# Design review: an antibody Fv against a Eubacteriales SCP domain-containing protein

The target is an SCP domain-containing protein from Eubacteriales, and the sequence used may be just one domain of it.

Target sequence: MAAGEKQMLDLVNQERIKAGLPAFKVDSRLVNLARQKSQDMYQNNYFSHTSPTYGSAYDMEKKAGISARVMGAENIAKSATVTRAHGLLMNSAGHRANILDSRHDTIGIGIVSTPGGVYVTQLFLGN

Starting Fv: VH: EVQLVQSGAEVKKPGSSVKVSCKASGGSFRDSEISWVRQAPGQGLEWMGGIAIIYDIINYAQKFQGRVTITADESTSTAYMELSSLRSEDTAVYYCARLSVDYDIPLWSWGQGTLVTVSS VL: NFMLTQPHSVSESPGKTVTISCTRSSGSIGSDAVYWYQQRPGSAPTTVIYRDNKRPSGVPDRFSGSIDSSSNSASLTISGLKTEDEADYYCQSFDYSTLSDVFGGGTKLTVL

Modelled complex:
Amino acid sequence: MAAGEKQMLDLVNQERIKAGLPAFKVDSRLVNLARQKSQDMYQNNYFSHTSPTYGSAYDMEKKAGISARVMGAENIAKSATVTRAHGLLMNSAGHRANILDSRHDTIGIGIVSTPGGVYVTQLFLGN
Amino acid sequence: EVQLVQSGAEVKKPGSSVKVSCKASGGSFRDSEISWVRQAPGQGLEWMGGIAIIYDIINYAQKFQGRVTITADESTSTAYMELSSLRSEDTAVYYCARLSVDYDIPLWSWGQGTLVTVSS
Amino acid sequence: NFMLTQPHSVSESPGKTVTISCTRSSGSIGSDAVYWYQQRPGSAPTTVIYRDNKRPSGVPDRFSGSIDSSSNSASLTISGLKTEDEADYYCQSFDYSTLSDVFGGGTKLTVL
Repeated sequence: MAAGEKQMLDLVNQERIKAGLPAFKVDSRLVNLARQKSQDMYQNNYFSHTSPTYGSAYDMEKKAGISARVMGAENIAKSATVTRAHGLLMNSAGHRANILDSRHDTIGIGIVSTPGGVYVTQLFLGN
Repeated sequence: EVQLVQSGAEVKKPGSSVKVSCKASGGSFRDSEISWVRQAPGQGLEWMGGIAIIYDIINYAQKFQGRVTITADESTSTAYMELSSLRSEDTAVYYCARLSVDYDIPLWSWGQGTLVTVSS
Repeated sequence: NFMLTQPHSVSESPGKTVTISCTRSSGSIGSDAVYWYQQRPGSAPTTVIYRDNKRPSGVPDRFSGSIDSSSNSASLTISGLKTEDEADYYCQSFDYSTLSDVFGGGTKLTVL
């Protein structure tokens, strides 16, 4: 896991522990998909849950053979730093809800570093 | 090239409000984070609040909570800061500063400043 | 929020080197990027260092930034001082828990 992805995982898990939830487990398949999404947004200059190439997070997860009781949840952010992105995600109701959802137990974080900052994707599963 | 052009100087009476505009050019306005910072005569920089435009997230310094309103209009690429219930202590130069996450513009750019004078 | 503390003033002779400190009161200085701004009298601030140690285009290489985890501080170093460097200097960082841009109190640099 890249340094920025580890940094964000630690921040996210601190929020979960503060809320009385278990820390997320990491799924390497989700990490790969999250990196793919972040790269896609950067390379193709868009910022949306729907990739023009890959579809939704759910579409990407299904194509990768992922099956879970709860799946398809996605957070995206772009900002100057990992910590700014984390702050923005926690202060957005939908993004915060995904991080603090008790049905989610597994995360994959993919971050692309650019000269201007970072593109972040977080993918969640509940097994 | 990122540029921020602010509205002109204003003279205001105590108890009134002022609304300062900050028009951005260059880069993606939607991807910007805008901070409002003021500087009273002879004093340092004081953060008032900011907006993360793509997320529609607005945060205020506790000192200004209840008196400051920050908004943005994507159609005109313009951010606004309104300060109400003005007092003489609010006399300052008001700056907007833009943090673009465009990979070609990795730094804070500052507007030229707007002098607001509050006098009776 | 944490505070960023700078010396009120520093002075040094032309051609010499000055270092301006920026100490974070709580949490790690490394938690987010540190920016440095130069402000000449009557002018808006301009960025001289972004993301700890990077210089924008047009900023001379005699300006450098650094982080010292052991003292929980950032530093702006200006070597080969010129009279045109006389200005106020501010450090700034970000508090992600409150989404606040935190500024240091500023340092007046006098070049004697």

The site centers on a strand, loop and helix spanning target Ile76 to Ser92, where both antibody chains meet around target Arg84. Target Phe47, Leu11 and the Pro115–Gly116 loop flank this stretch. Numbering is sequential along each chain, without an antibody scheme. All structures here are modelled, and all effects on binding are computed from them rather than measured.

Each mutant is built on and compared with the reference, the best design so far.

## 1. Light-chain Ala33Val and Lys54Glu

Light-chain Ala33Val with Lys54Glu is predicted to strengthen binding to the target. In CDR-L1, alanine hardly reaches target Thr81, whereas valine rests against it, plausibly filling a small gap. Light-chain position 54 makes no lasting contact with either side chain, though a longer-range charge effect cannot be excluded. Both mutations carry forward.

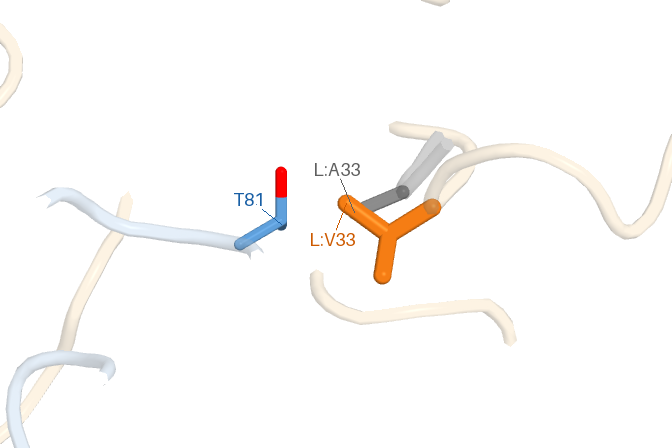
Light-chain Ala33Val beside target Thr81, with the old side chain gray, the new one orange and target residues blue. Here and below, any dashes link polar atoms that lie close in one sampled model; the text counts only contacts that most of the models share.

## 2. Light-chain Asp32Ser, Phe94Trp and Tyr96Ser

With light-chain Asp32Ser, Phe94Trp and Tyr96Ser, affinity is estimated to be far lower than that of the reference. Removing the tyrosine ring gives up packing against target Leu11, Thr83 and His86, and removing the aspartate costs a hydrogen bond to target Thr81. The tryptophan keeps contact with target Arg84 and adds Thr83, apparently too little to offset the short serines. The reference stays.

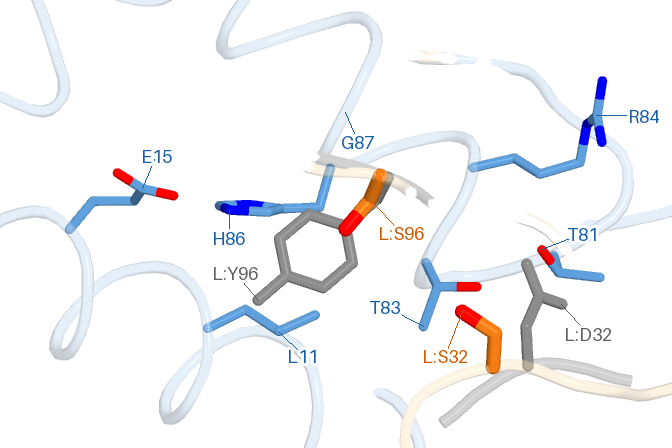
Light-chain Tyr96Ser and Asp32Ser near target Leu11, Thr81, Thr83 and His86.

## 3. Heavy-chain Asp104Gly and light-chain Phe94Leu

Between the reference and the mutant with heavy-chain Asp104Gly and light-chain Phe94Leu, the better predicted binder is the mutant. The CDR-H3 aspartate only grazes target Pro115, while glycine forms a backbone-to-backbone hydrogen bond with target Gly116. Leucine keeps the phenylalanine's contact with target Arg84 using less bulk. Elsewhere, heavy-chain Tyr55 and Ile57 engage target Ser92. Either mutation could be responsible, and both carry forward.

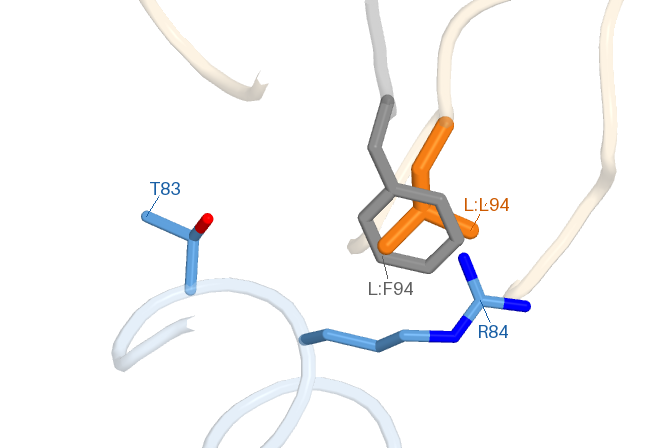
Light-chain Phe94Leu beside target Thr83 and Arg84.

## 4. Heavy-chain Gly104Pro and light-chain Tyr96Gly

With heavy-chain Gly104Pro and light-chain Tyr96Gly, the modelled interaction suffers. Proline, which is rigid and has no amide hydrogen, loses the backbone bond to target Gly116. Glycine cannot replace the tyrosine's coverage of target Leu11, Thr83 and His86, and heavy-chain packing around target Arg84 also thins. Any of these losses may matter, and neither mutation is kept.

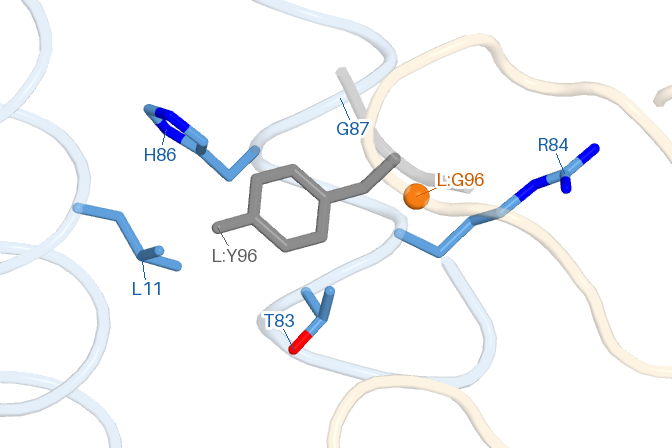
Light-chain Tyr96Gly near target Leu11, Thr83, Arg84, His86 and Gly87.

## 5. Heavy-chain Leu99Gln and light-chain Leu99Tyr

Heavy-chain Leu99Gln with light-chain Leu99Tyr is predicted to weaken binding greatly. The tyrosine adds contacts, including a hydrogen bond to target Arg84. However, the glutamine only brushes that arginine where leucine lies against it, and heavy-chain Glu33 loses its packing with target Arg84 and Leu88. A new polar bond seems poor compensation for loosening the arginine's surroundings. The reference is unchanged.

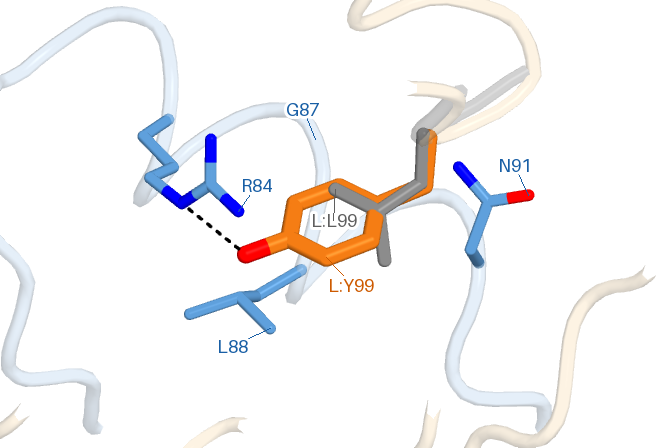
Light-chain Leu99Tyr among target Arg84, Gly87, Leu88 and Asn91.

## 6. Heavy-chain Gly104Pro and light-chain Ser31Arg

The mutant with heavy-chain Gly104Pro and light-chain Ser31Arg has an estimated affinity below that of the reference. Arginine preserves the serine's backbone hydrogen bond to target Thr83 and adds no steady contact. Proline again forfeits the bond to target Gly116, which also loses contact with heavy-chain Val101. The contacts point to the proline without isolating it. Both mutations are dropped.

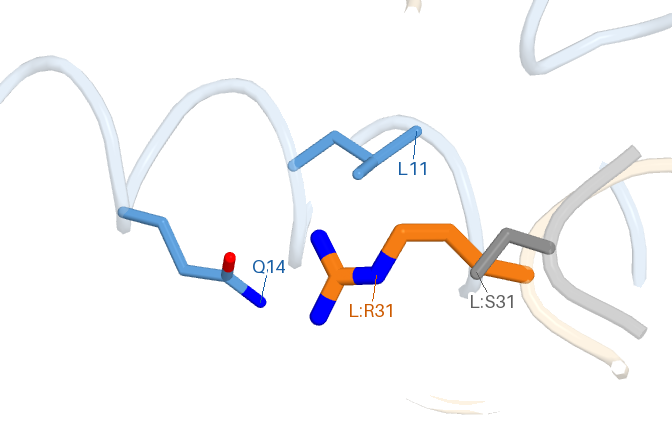
Light-chain Ser31Arg with target Leu11 and Gln14.

## 7. Heavy-chain Asp31Asn, Tyr103Phe and Gly104Asp

Of the reference and the heavy-chain Asp31Asn, Tyr103Phe and Gly104Asp mutant, the mutant is expected to bind better. Asparagine replaces a salt bridge to target Lys78 with a hydrogen bond, and phenylalanine skims target Pro115 and Gly116, where tyrosine has no steady contact. Restoring the aspartate removes the backbone bond to target Gly116, so that bond appears dispensable.

These local changes do not readily explain the gain. It may arise elsewhere, as heavy-chain Glu33 regains a hydrogen bond to target Ser79 and heavy-chain Leu99 meets target Ala80. This mutant becomes the reference.

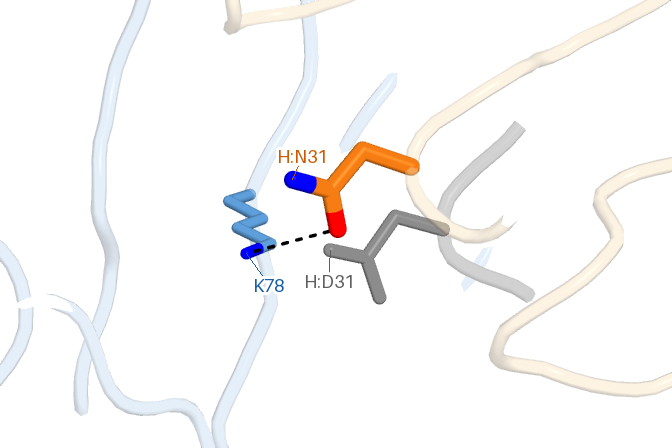
Heavy-chain Asp31Asn beside target Lys78.

## 8. Light-chain Ser31Arg, Tyr96Phe and Leu99Phe

With light-chain Ser31Arg, Tyr96Phe and Leu99Phe, the computed interaction suffers badly. Light-chain Phe96 retains the tyrosine's packing, and light-chain Phe99 extends to target Arg84. Yet the new arginine loses the backbone bond to target Thr83, and heavy-chain Asn31 and Glu33 lose their hydrogen bonds to target Lys78 and Ser79. Extra bulk against the helix may shift the whole Fv. None of these mutations is kept.

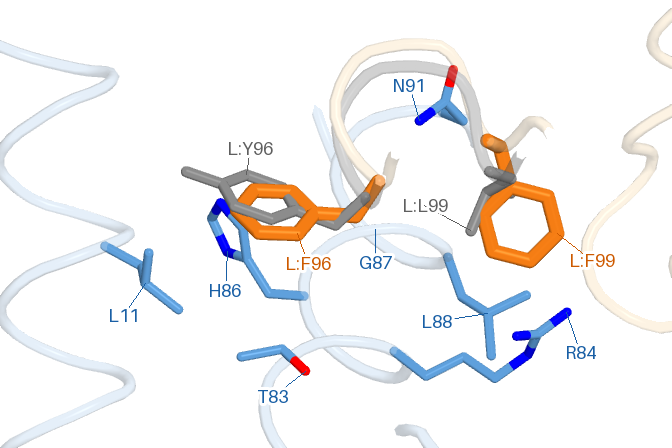
Light-chain Tyr96Phe and Leu99Phe near target Leu11, Thr83, Arg84, His86, Leu88 and Asn91.

## 9. Heavy-chain Asp104Val and light-chain Leu94Gln

Heavy-chain Asp104Val with light-chain Leu94Gln sharply weakens predicted binding. Valine, like the aspartate, makes only glancing contact around target Pro115. Glutamine adds a hydrogen bond to target Arg84, but heavy-chain Asn31 and Glu33 lose theirs to target Lys78 and Ser79. Since phenylalanine and leucine both serve at light-chain position 94, burying a polar amide there may cost more than its bond repays. The reference holds.

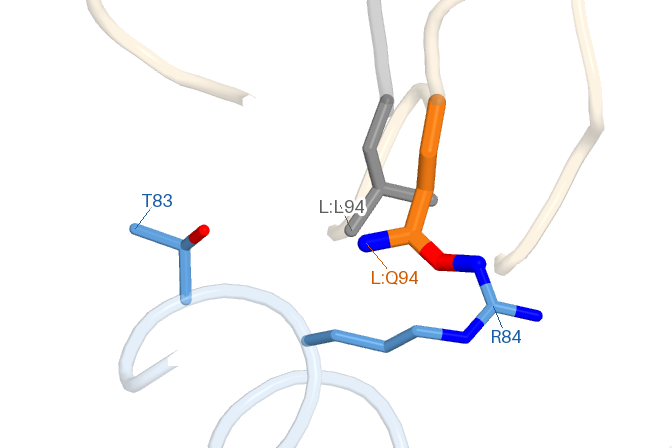
Light-chain Leu94Gln beside target Thr83 and Arg84.

## 10. Light-chain Ser31Asn and Leu99Tyr

The light-chain Ser31Asn and Leu99Tyr mutant's affinity is estimated to be much lower than the reference's. Asparagine keeps the backbone bond to target Thr83. Tyrosine again bonds to target Arg84 but gives up the leucine's contact with target Asn91, while heavy-chain Glu33 loses its bond to target Ser79. The tyrosine is the likelier cause, given mutants 5 and 8. Neither mutation carries forward.

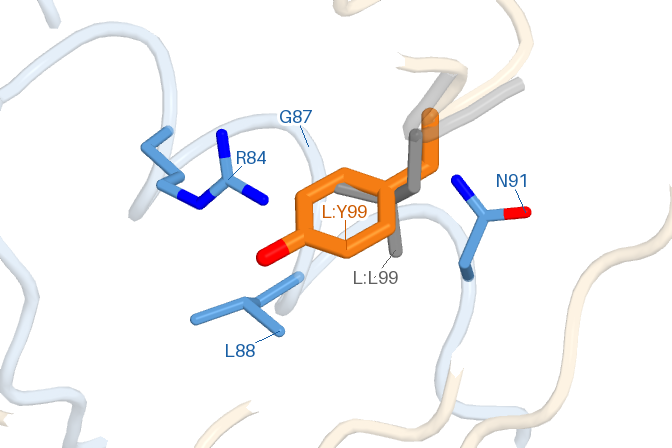
Light-chain Leu99Tyr with target Arg84, Gly87, Leu88 and Asn91.

## 11. Heavy-chain Ile57His and light-chain Ser31Leu

Between the reference and the mutant with heavy-chain Ile57His and light-chain Ser31Leu, neither is clearly the better predicted binder. In CDR-H2, histidine trades the isoleucine's contact with target Leu88 for a hydrogen bond to the backbone of target Asn91, perhaps an even exchange. Leucine keeps the bond to target Thr83, which uses the binder's backbone. The reference is retained.

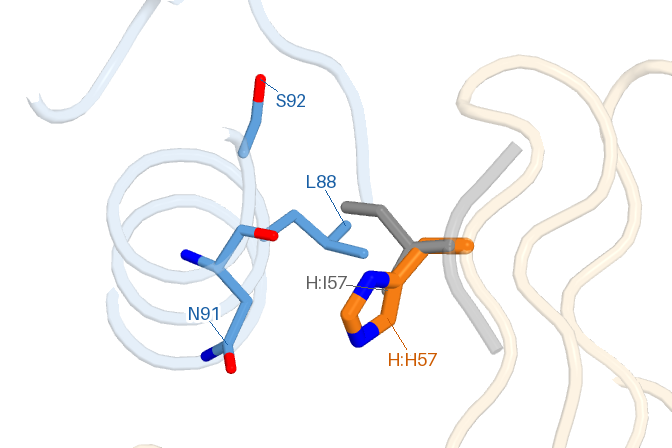
Heavy-chain Ile57His near target Leu88, Asn91 and Ser92.

## 12. Heavy-chain Trp108Pro and light-chain Asp32Ser

With heavy-chain Trp108Pro and light-chain Asp32Ser, the predicted interaction suffers severely. In the reference, the tryptophan lies against target Arg84, and the aspartate bonds to target Thr81 and touches Thr83. The mutant cannot be placed reliably on the target, so its contacts are unknown. Lost packing or a distorted CDR-H3 could explain the result. Both mutations are discarded.

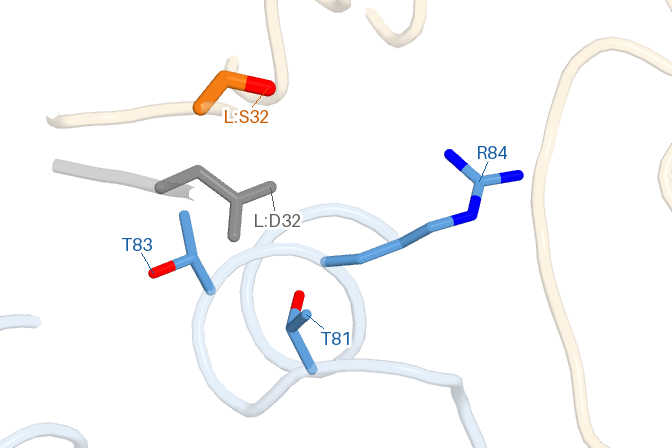
Light-chain Asp32Ser with target Thr81, Thr83 and Arg84.

## 13. Heavy-chain Tyr55Leu and Trp108Glu

Heavy-chain Tyr55Leu with Trp108Glu is computed to weaken binding greatly. Leucine keeps the tyrosine's contacts with target Phe47, Ala77 and Leu88, but loses its hydrogen bond to the backbone of target Lys78. Glutamate, despite its complementary charge, makes no steady contact with target Arg84, so the tryptophan's packing goes unreplaced. Either loss could dominate, and the reference stays.

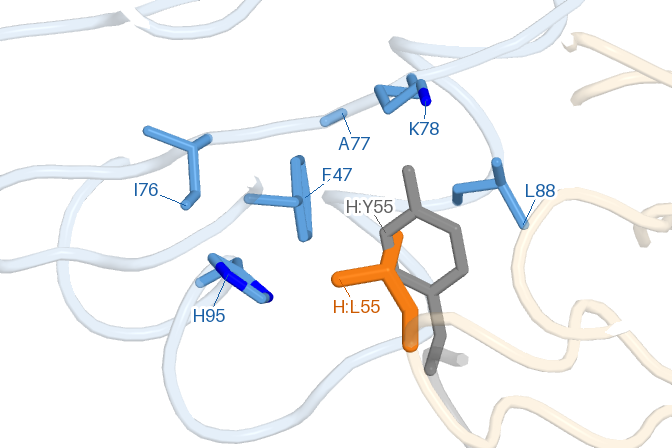
Heavy-chain Tyr55Leu among target Phe47, Ala77, Lys78 and Leu88.

## 14. Heavy-chain Val101Leu and light-chain Leu99Asn

With heavy-chain Val101Leu and light-chain Leu99Asn, estimated affinity falls far below that of the reference. The new leucine keeps contact with target Lys78 and adds Ser79. Asparagine retains target Gly87 but lets go of Leu88 and Asn91, and heavy-chain Trp108 parts from target Arg84. A small polar side chain probably covers this helix face poorly, though the heavy-chain mutation may contribute. Neither is kept.

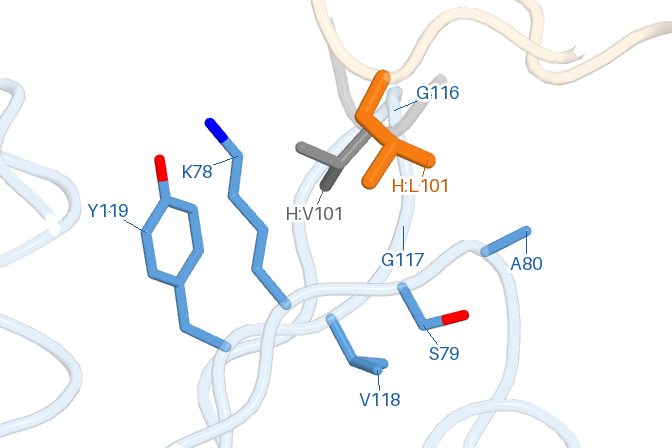
Heavy-chain Val101Leu near target Lys78, Ser79, Ala80 and Gly116.

## The final design and what the target favors

The best design is mutant 7, predicted to bind far better than the start, with a confidently modelled interface. It carries heavy-chain Asp31Asn and Tyr103Phe, and light-chain Ala33Val, Lys54Glu and Phe94Leu.

Final Fv: VH: EVQLVQSGAEVKKPGSSVKVSCKASGGSFRNSEISWVRQAPGQGLEWMGGIAIIYDIINYAQKFQGRVTITADESTSTAYMELSSLRSEDTAVYYCARLSVDFDIPLWSWGQGTLVTVSS VL: NFMLTQPHSVSESPGKTVTISCTRSSGSIGSDVVYWYQQRPGSAPTTVIYRDNERPSGVPDRFSGSIDSSSNSASLTISGLKTEDEADYYCQSLDYSTLSDVFGGGTKLTVL

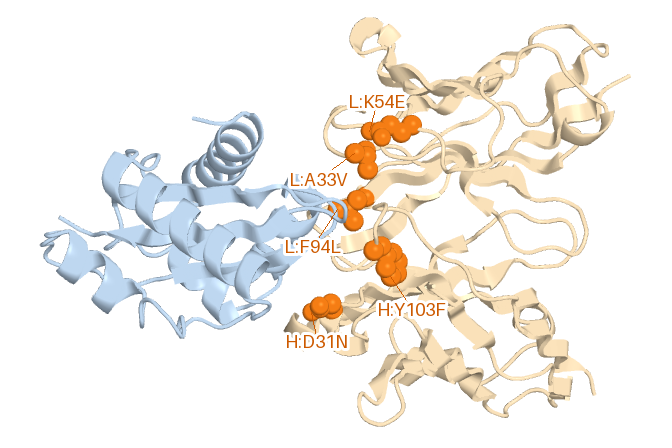
The final complex, with the target pale blue, the binder pale orange and side chains that differ from the start as orange spheres.

Every mutant combines mutations, so preferences at single positions are inferences. The predictions favor enclosing target Arg84 with nonpolar side chains (heavy-chain Leu99 and Trp108, light-chain Leu94), while heavy-chain Glu33 and light-chain Asp101 pair with its charge.

Around that core, they favor an aromatic ring at light-chain position 96 over target Leu11, Thr83 and His86, and leucine at light-chain position 99 over target Gly87, Leu88 and Asn91. Light-chain Asp32 and Val33 suit target Thr81, and heavy-chain Tyr55 combines packing at target Phe47 with a bond to the Lys78 backbone. Light-chain position 31 and heavy-chain position 57 look more tolerant, and heavy-chain position 104 accepts aspartate or glycine.

The predictions disfavor proline at heavy-chain positions 104 and 108, small residues at light-chain positions 32 and 96, and aromatic or polar replacements for light-chain Leu99. They also argue against trading a leucine for a hydrogen bond to target Arg84: every mutant that does so is predicted to bind far worse.